Target, a putative pre-16S rRNA nuclease from Gammaproteobacteria: MPDAPTTSGTCLAFDYGSKRIGVAVGETQLQRARPLEVVQNINGTPDWNAINELLQEWQPTDLIVGWPLTEEGLEQAITPHVGGFIKNLKKRYSIPVHKTDERFSSNAAQDVIREQRQSGQRKRKSDHEDIDMVAAALILESWFSLRE

Starting binder, a 70-residue minibinder: NELELRLDRRFLEDAGEAAETVNDPELREEVRRAIEEYDRAADEDPERRNEYFKKILRLALEVLEERRRQ

Here is the predicted structure of the unmutated complex.
Amino acid sequence: MPDAPTTSGTCLAFDYGSKRIGVAVGETQLQRARPLEVVQNINGTPDWNAINELLQEWQPTDLIVGWPLTEEGLEQAITPHVGGFIKNLKKRYSIPVHKTDERFSSNAAQDVIREQRQSGQRKRKSDHEDIDMVAAALILESWFSLRE
Amino acid sequence: NELELRLDRRFLEDAGEAAETVNDPELREEVRRAIEEYDRAADEDPERRNEYFKKILRLALEVLEERRRQ
């Protein structure tokens, strides 16, 4: 029988936002992720050239997209746009695209981000981009843990 | 920032541990050297840091493949 874990390799994860998309990279066997970069989302159109360069450079075996829901499990105003982003990823690339429930990266992840923001005290002009990238990394590590 | 570096550190530690398990001294040394270069660049040169992280990721894939064969 074929062994299901043939997805040994690099994953990219996306934290889709209306202006910016946070990107992280990770490794399935290590189950670790790290922040990578931010892709611009201009007038609702992601910078697809930047995304294509990321895929060429990292050659991921899987793509993961955070699925935004309220604490009550309801869709938010941005959720349909995330759905469109996922459709475009699937149309453009022949790599599996998975969505993962962002509620799992909950109060603990938010506490870490809040603590960094307050203890760091405006150290860099791109603090918002750092948060987007870190959120993408937490999304990817959440996905790793849920595949059990 | 500190959170980014902590997340990187976790990855680097796991890659380094995996490298210690393979019977390939050259591959172990490549991993060790790449981690050292990452550490040297960490706060001062983010672009170099990211390039060495990419190298460490590729090396980690090689380490995991070699470990599977052993």
């Amino acid at each position: 029988m074929p062994d299901a874990p043939t997805t040994s390799g690099t994953c990219l994860a996306f934290d889709y936002g209306s202006k910016r998309i946070g990107v992280a990279v990770g490794e399935t066997q290590l189950q670790r992720a790290r922040p990578l970069e931010v892709v611009q989302n201009i007038n609702g159109t992601p910078d697809w050239n930047a995304i294509n360069e990321l895929l060429q450079e990292w050659q991921p075996t899987d793509l993961i997209v955070g699925w935004p829901l309220t604490e009550e499990g309801l869709e938010q105003a941005i959720t349909p746009h995330v759905g469109g982003f996922i459709k475009n990823l699937k149309k453009r690339y022949s790599i599996p695209v998975h969505k993962t429930d962002e509620r799992f990266s909950s109060n603990a992840a938010q506490d870490v981000i809040r603590e960094q923001r307050q203890s760091g005290q405006r150290k860099r002009k791109s603090d918002h981009e750092d948060i987007d990238m870190v959120a993408a990394a937490l999304i990817l590590e959440s996905w790793f843990s849920l595949r059990e | 920032n500190e959170l980014e570096l902590r997340l990187d550190r976790r990855f680097l530690e796991d890659a380094g541990e995996a490298a210690e398990t393979v019977n390939d001294p050259e591959l172990r040394e490549e991993v060790r050297r790449a981690i050292e270069e990452y550490d040297r660049a960490a706060d001062e040169d983010p672009e170099r840091r990211n390039e060495y992280f990419k190298k460490i990721l590729r090396l980690a894939l090689e380490v995991l493949e070699e470990r599977r064969r052993q």

The site spanned target strands carrying Thr10, Val25 to Glu27 and Arg32 to Leu36, nearby loop residues including Leu30, and helical stretches around Trp58, Val112 and Val134. All structures and all gains or losses in binding were computed, not measured. Each variant was compared with the parent, the best design up to that point.

The first mutation was phenylalanine 53 to leucine, in the binder's third helix. The starting design had no reliable pose, so no contacts could be assigned to Phe53. Predicted affinity decreased. The variant also lacked a reliable pose, which left the loss unexplained.

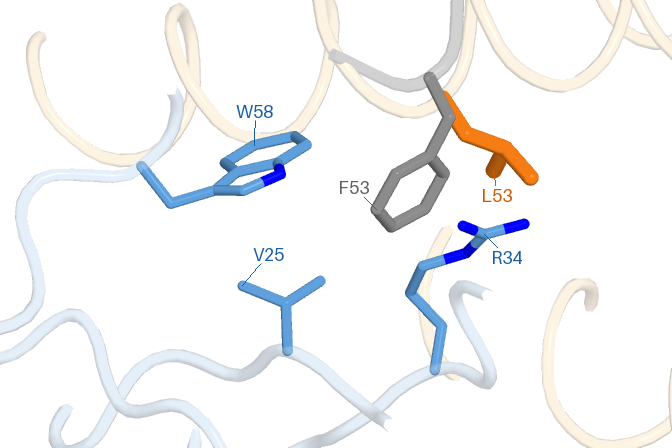
Phenylalanine 53 to leucine near target Val25, Arg34 and Trp58, with the old side chain gray, the new one orange and target residues blue. Throughout, dashed lines are the polar contacts of just the one model drawn; the discussion ignores those that don't recur across predictions.

Leucine 3 to isoleucine moved a side-chain branch closer to the backbone in the binder's first helix, where contacts were equally uncertain. The modelled interaction got weaker. The binder still could not be placed with confidence. Isoleucine favors helices less than leucine does, which may have contributed.

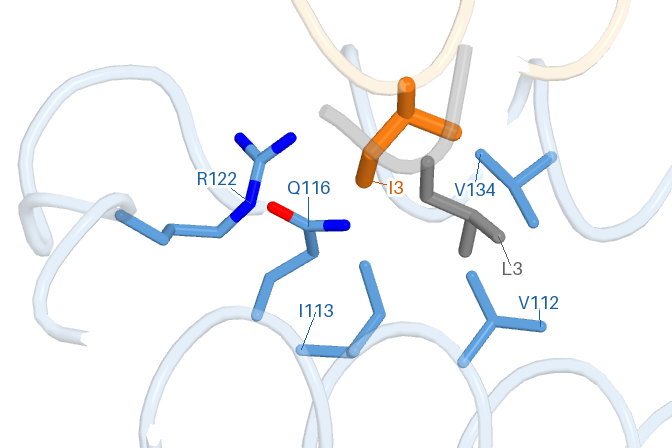
Leucine 3 to isoleucine, with target Val112, Ile113, Gln116 and Val134.

One turn along that helix, leucine 7 to phenylalanine enlarged another residue with no established partners. This was predicted to strengthen binding, and the variant became the parent. A defined pose emerged, with Phe7 against target Arg34, Pro35, Val134, Ala137 and Leu138. The ring probably filled this largely nonpolar patch between strand and helix well enough to anchor the binder.

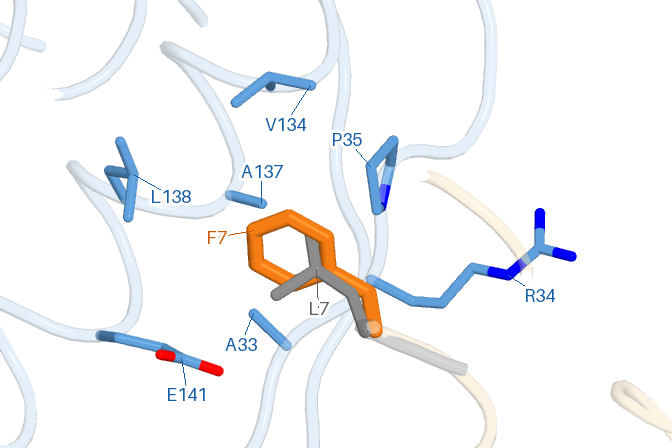
Leucine 7 to phenylalanine among target Arg34, Pro35, Val134, Ala137 and Leu138.

Next came aspartate 8 to tyrosine, also in the first helix, where Asp8 formed a salt bridge with target Arg34. The modelled interface deteriorated sharply, and the pose became uncertain again. A bulky, neutral ring was presumably a poor substitute for a compact carboxylate beside the arginine.

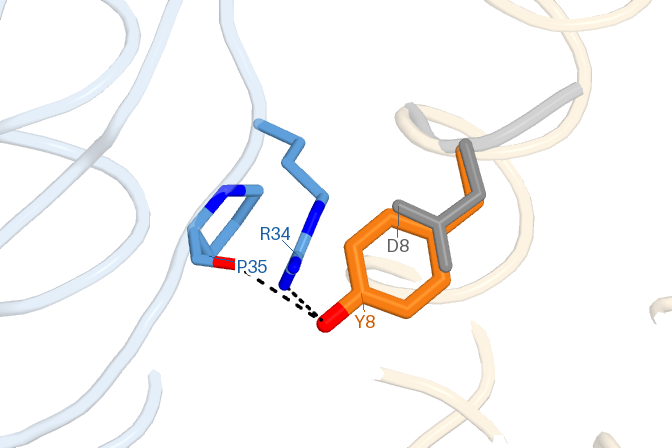
Aspartate 8 to tyrosine, with target Arg34 and Pro35.

Aspartate 14 to glutamate lengthened a first-helix residue that lay against target Arg32 and formed a salt bridge with it. Predicted affinity increased greatly, and the mutation was carried forward. Glu14 kept both interactions and added packing on target Leu30. Elsewhere, binder Leu64 gained contact with target Glu27, and binder Arg49 no longer sat near the like charge of target Arg34. A better fit around Leu30 and these wider adjustments may all have helped.

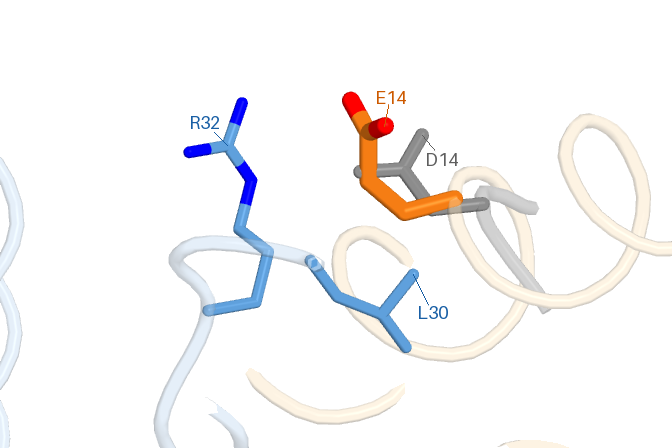
Aspartate 14 to glutamate beside target Leu30 and Arg32.

In the binder's third helix, proline 46 to leucine replaced a residue with no persistent target contact. The change was predicted to impair binding. Leu46 made no lasting contact either, so the interface offered no explanation, though an effect on the binder's own fold was possible.

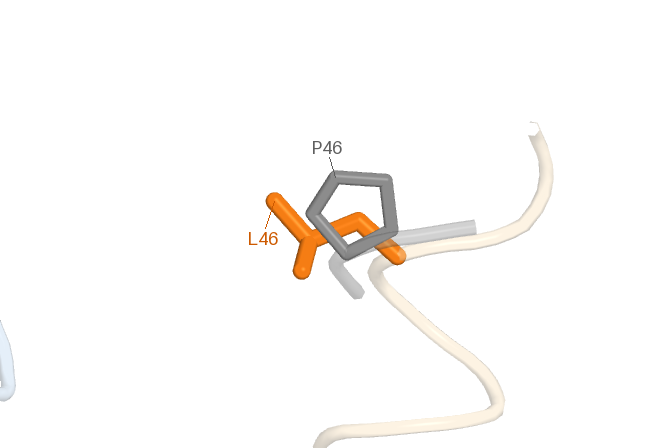
Proline 46 to leucine, with no target residue near enough to draw.

Alanine 15 to leucine added bulk at a first-helix position that only grazed target Leu30. The modelled interaction got much weaker, and no dependable pose remained. There may have been too little room for leucine, either against the target or within the binder.

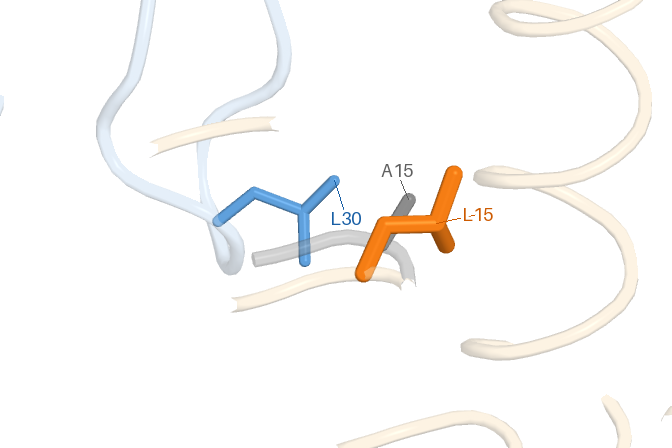
Alanine 15 to leucine near target Leu30, with the variant superimposed on the parent's pose.

Leucine 57 to phenylalanine altered a third-helix residue resting on target Thr10, Glu27 and Trp58. Predicted affinity was essentially unchanged, and the parent was retained. The ring kept those partners and also reached target Val25 and Gly26. However, binder Phe7 lost its packing on target Arg34, and binder Arg49 came near that arginine again, perhaps cancelling any benefit.

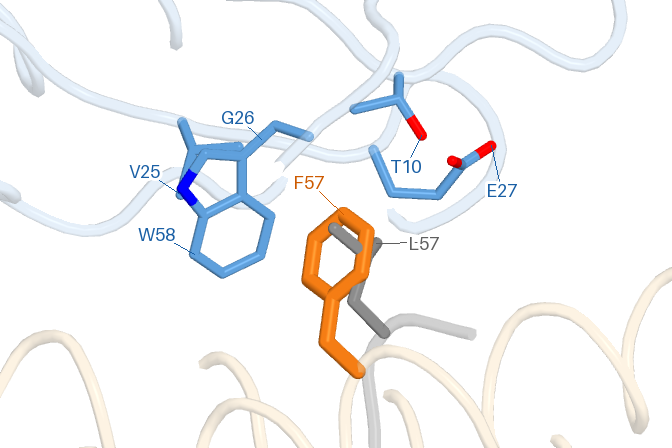
Leucine 57 to phenylalanine, with target Thr10, Val25, Gly26, Glu27 and Trp58.

Glutamate 4 to lysine reversed a charge early in the first helix, where Glu4 lightly brushed target Arg34 and Pro35. Predicted affinity decreased steeply. Lys4 packed on Pro35 and hydrogen-bonded to the backbone of target Leu36, but brought a positive charge close to Arg34. Binder Leu3, Phe7 and Phe11 all lost contacts, while binder Ala60 and Leu61 met target Leu30. Repulsion from the arginine plausibly unsettled the first helix.

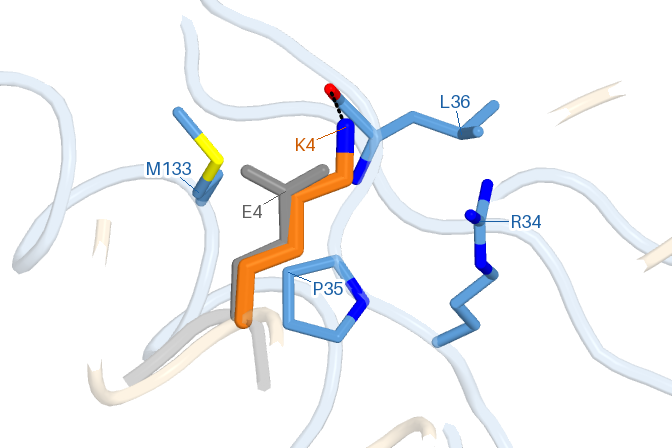
Glutamate 4 to lysine, with target Arg34, Pro35, Leu36 and Met133.

Aspartate 8 to glutamine put a longer, neutral amide in place of the binder residue that packed and paired with target Arg34. It was predicted to weaken binding severely. The binder adopted a different pose, in which Gln8 only skimmed target Ser106. As with tyrosine, the result suggested that the short acidic side chain helped hold the binder in position.

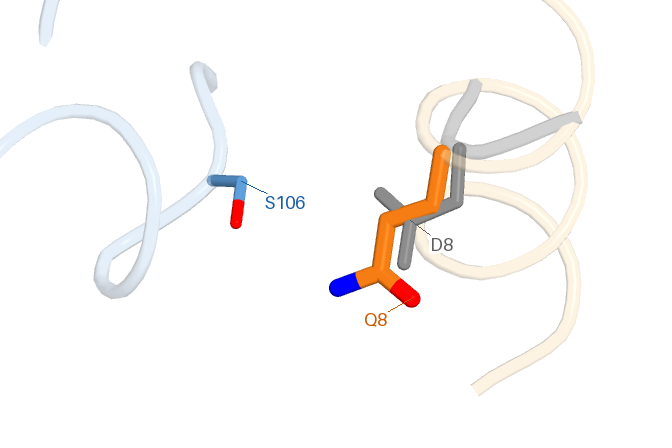
Aspartate 8 to glutamine near target Ser106, with the parent superimposed on the variant's pose.

Leucine 61 to tyrosine introduced a large ring where the third helix lay against target Gly9 and Glu27. The modelled interface deteriorated markedly. Tyr61 had no stable contact with the target, and binder Leu57 lost its contact with Glu27. Leucine apparently fitted close to the target backbone in a way that tyrosine could not.

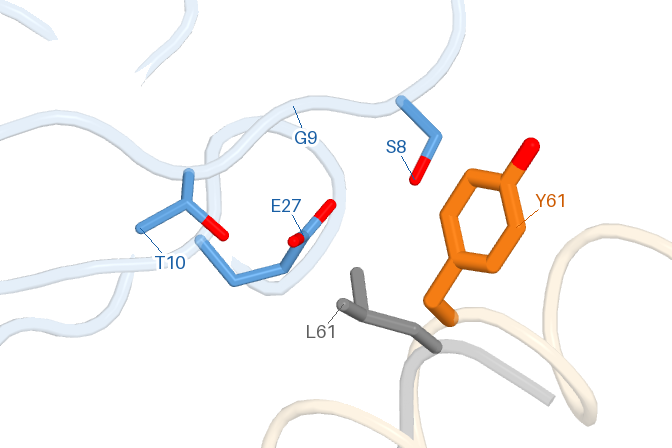
Leucine 61 to tyrosine, with target Ser8, Gly9, Thr10 and Glu27.

Leucine 3 to histidine revisited a binder position that, in the current parent, nestled against target Val112, Ile113, Gln116 and Val134. The modelled interaction became far weaker, and the binder could no longer be placed reliably. A polar imidazole was probably ill suited to this mostly aliphatic patch. The earlier isoleucine result, though obtained without a defined pose, hinted that shape mattered too.

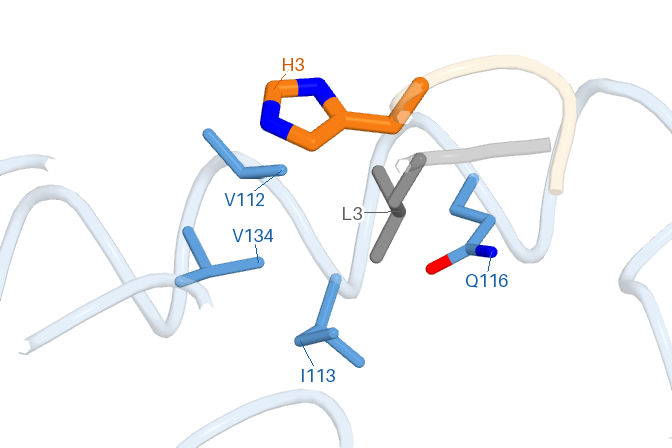
Leucine 3 to histidine, with target Val112, Ile113, Gln116 and Val134.

Phenylalanine 11 to glutamine removed a first-helix ring that covered target Gly26, Glu27, Leu30 and Arg32. A large decrease in predicted affinity followed. Gln11 packed only on Arg32 and made a hydrogen bond to the backbone of target Ala33. Among other shifts, binder Phe7 came away from target Arg34, Ala137 and Leu138. The hydrogen bond seemed unable to replace the broad surface of the ring.

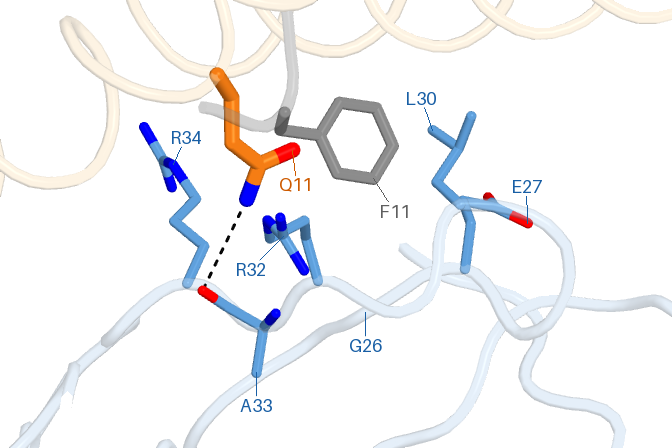
Phenylalanine 11 to glutamine, with target Gly26, Glu27, Leu30, Arg32, Ala33 and Arg34.

Phenylalanine 11 to leucine replaced the same ring, on the same target patch, with a smaller hydrophobic group. Binding was predicted to weaken, though less than with glutamine. Leu11 retained only target Arg32. Binder Glu14 lost its packing on target Leu30 and Arg32, and binder Leu3 left target Val112, while the third helix gained contacts with target Gln29 and Leu30. Nonpolar character evidently helped, but the ring's size and flatness seemed to matter as well.

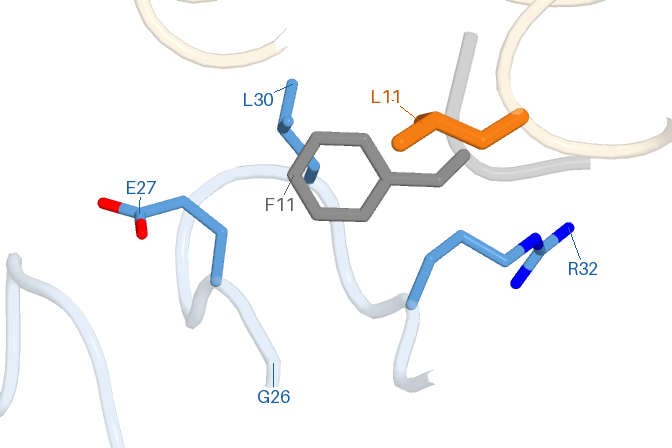
Phenylalanine 11 to leucine, with target Gly26, Glu27, Leu30 and Arg32.

Glutamate 14 to proline changed the binder residue that lay on target Leu30 and formed a salt bridge with target Arg32. This was predicted to impair binding greatly. Pro14 made only glancing contact with either, and binder Phe7 and Phe11 lost target Arg34 and Glu27, respectively. Proline lacks the backbone NH needed for helical hydrogen bonding, so it probably distorted the helix carrying both rings.

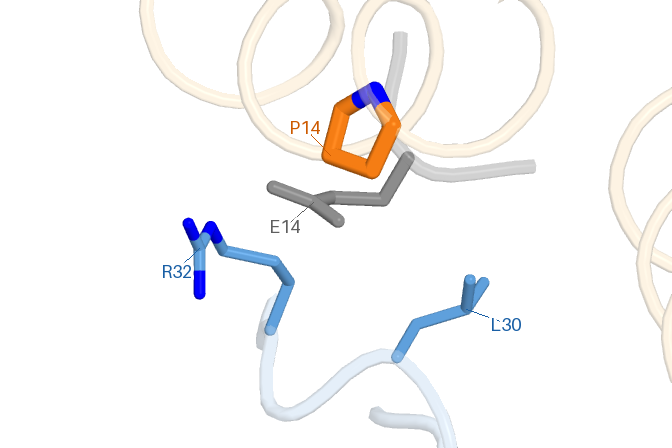
Glutamate 14 to proline beside target Leu30 and Arg32.

Glutamate 14 to serine put a small hydroxyl group in place of that same partner of target Leu30 and Arg32. The modelled interface improved, and this variant became the parent. Ser14 still touched Leu30 and hydrogen-bonded to Arg32, while binder Glu2 gained contact with target Gln121. The salt bridge was therefore dispensable in the model. What glutamate and serine shared, and aspartate and proline lacked, was packing on Leu30 combined with a polar link to Arg32.

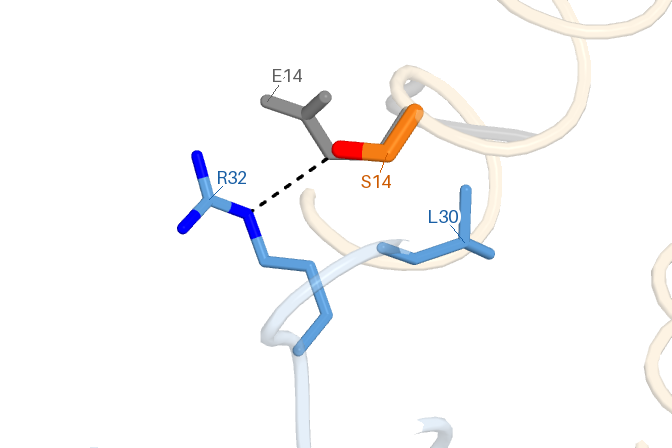
Glutamate 14 to serine beside target Leu30 and Arg32.

Aspartate 8 to glutamate added a methylene group to the binder's salt-bridge partner for target Arg34. The modelled interaction got substantially weaker. Glu8 kept both the bridge and the packing, but binder Phe7 lost Arg34 and picked up target Glu141, and binder Glu2 left target Gln121. Charge alone was not enough: the extra length probably shifted the helix or the arginine at the expense of neighboring contacts.

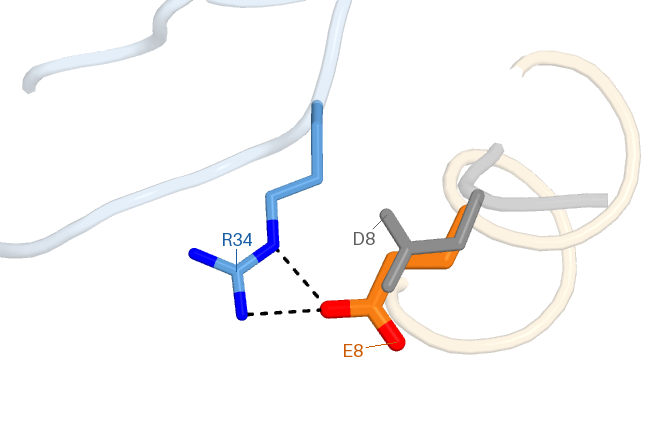
Aspartate 8 to glutamate beside target Arg34.

Leucine 57 to phenylalanine was then tried on the Ser14 parent, where binder Leu57 still lay on target Thr10, Glu27 and Trp58. Predicted affinity held about steady, and leucine stayed. The ring again extended to target Val25 and Gly26. Binder Asn1 and Phe7 gained target Asp130 and Glu141, respectively, but binder Glu2, Leu3 and Phe7 each gave up a contact. The larger residue appeared to redistribute packing without a net gain.

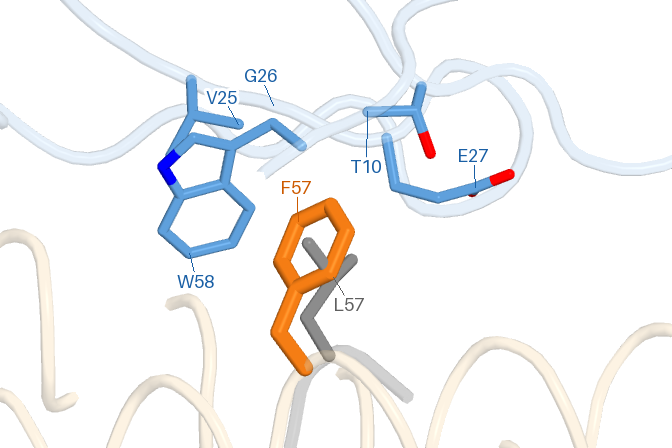
Leucine 57 to phenylalanine in the Ser14 parent, with target Thr10, Val25, Gly26, Glu27 and Trp58.

The best design carried leucine 7 to phenylalanine and aspartate 14 to serine, the latter reached by way of glutamate. It had a confidently modelled interface and a predicted affinity far above that of the starting binder.

Its sequence was: NELELRFDRRFLESAGEAAETVNDPELREEVRRAIEEYDRAADEDPERRNEYFKKILRLALEVLEERRRQ

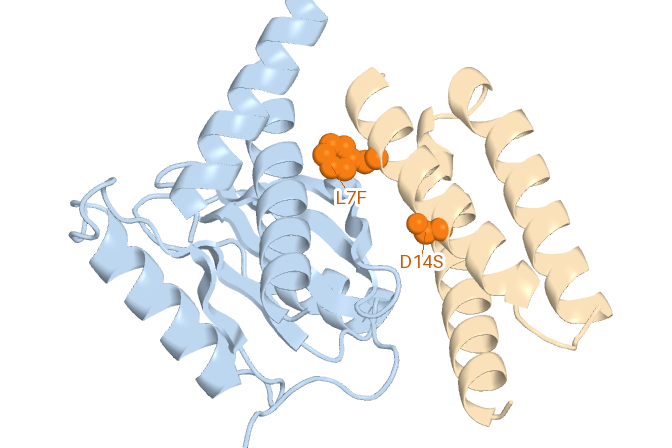
The final complex, with the target pale blue, the binder pale orange and the side chains that differ from the start as orange spheres.

The predictions favored a binder whose first helix laid a hydrophobic stripe across the target: Leu3 on target Val112, Ile113 and Val134, Phe7 between target Pro35 and the helix bearing Leu138, and Phe11 over target Gly26, Glu27, Leu30 and Arg32. Beside the stripe, binder position 8 did best with a short aspartate paired with target Arg34. Position 14 did best with serine, followed by glutamate, each touching target Leu30 while bonding to Arg32.

The third helix supplied the other side of the interface. Binder Phe53 lay on target Arg34 and Trp58, position 57 accepted leucine or phenylalanine, and Leu61 fitted against target Gly9 and Glu27. Binder Leu64 on target Leu30, and salt bridges from binder Arg10 to target Glu141 and binder Lys54 to target Glu57, were present in the model but untested.

The predictions disfavored polar residues at binder positions 3 and 11, a positive charge at 4, larger side chains at 8, 15 and 61, and proline at 14. Isoleucine at 3 and leucine at 11, 46 or 53 also lowered predicted affinity. Added contacts tended to pay off only when the first helix kept its existing packing on the target.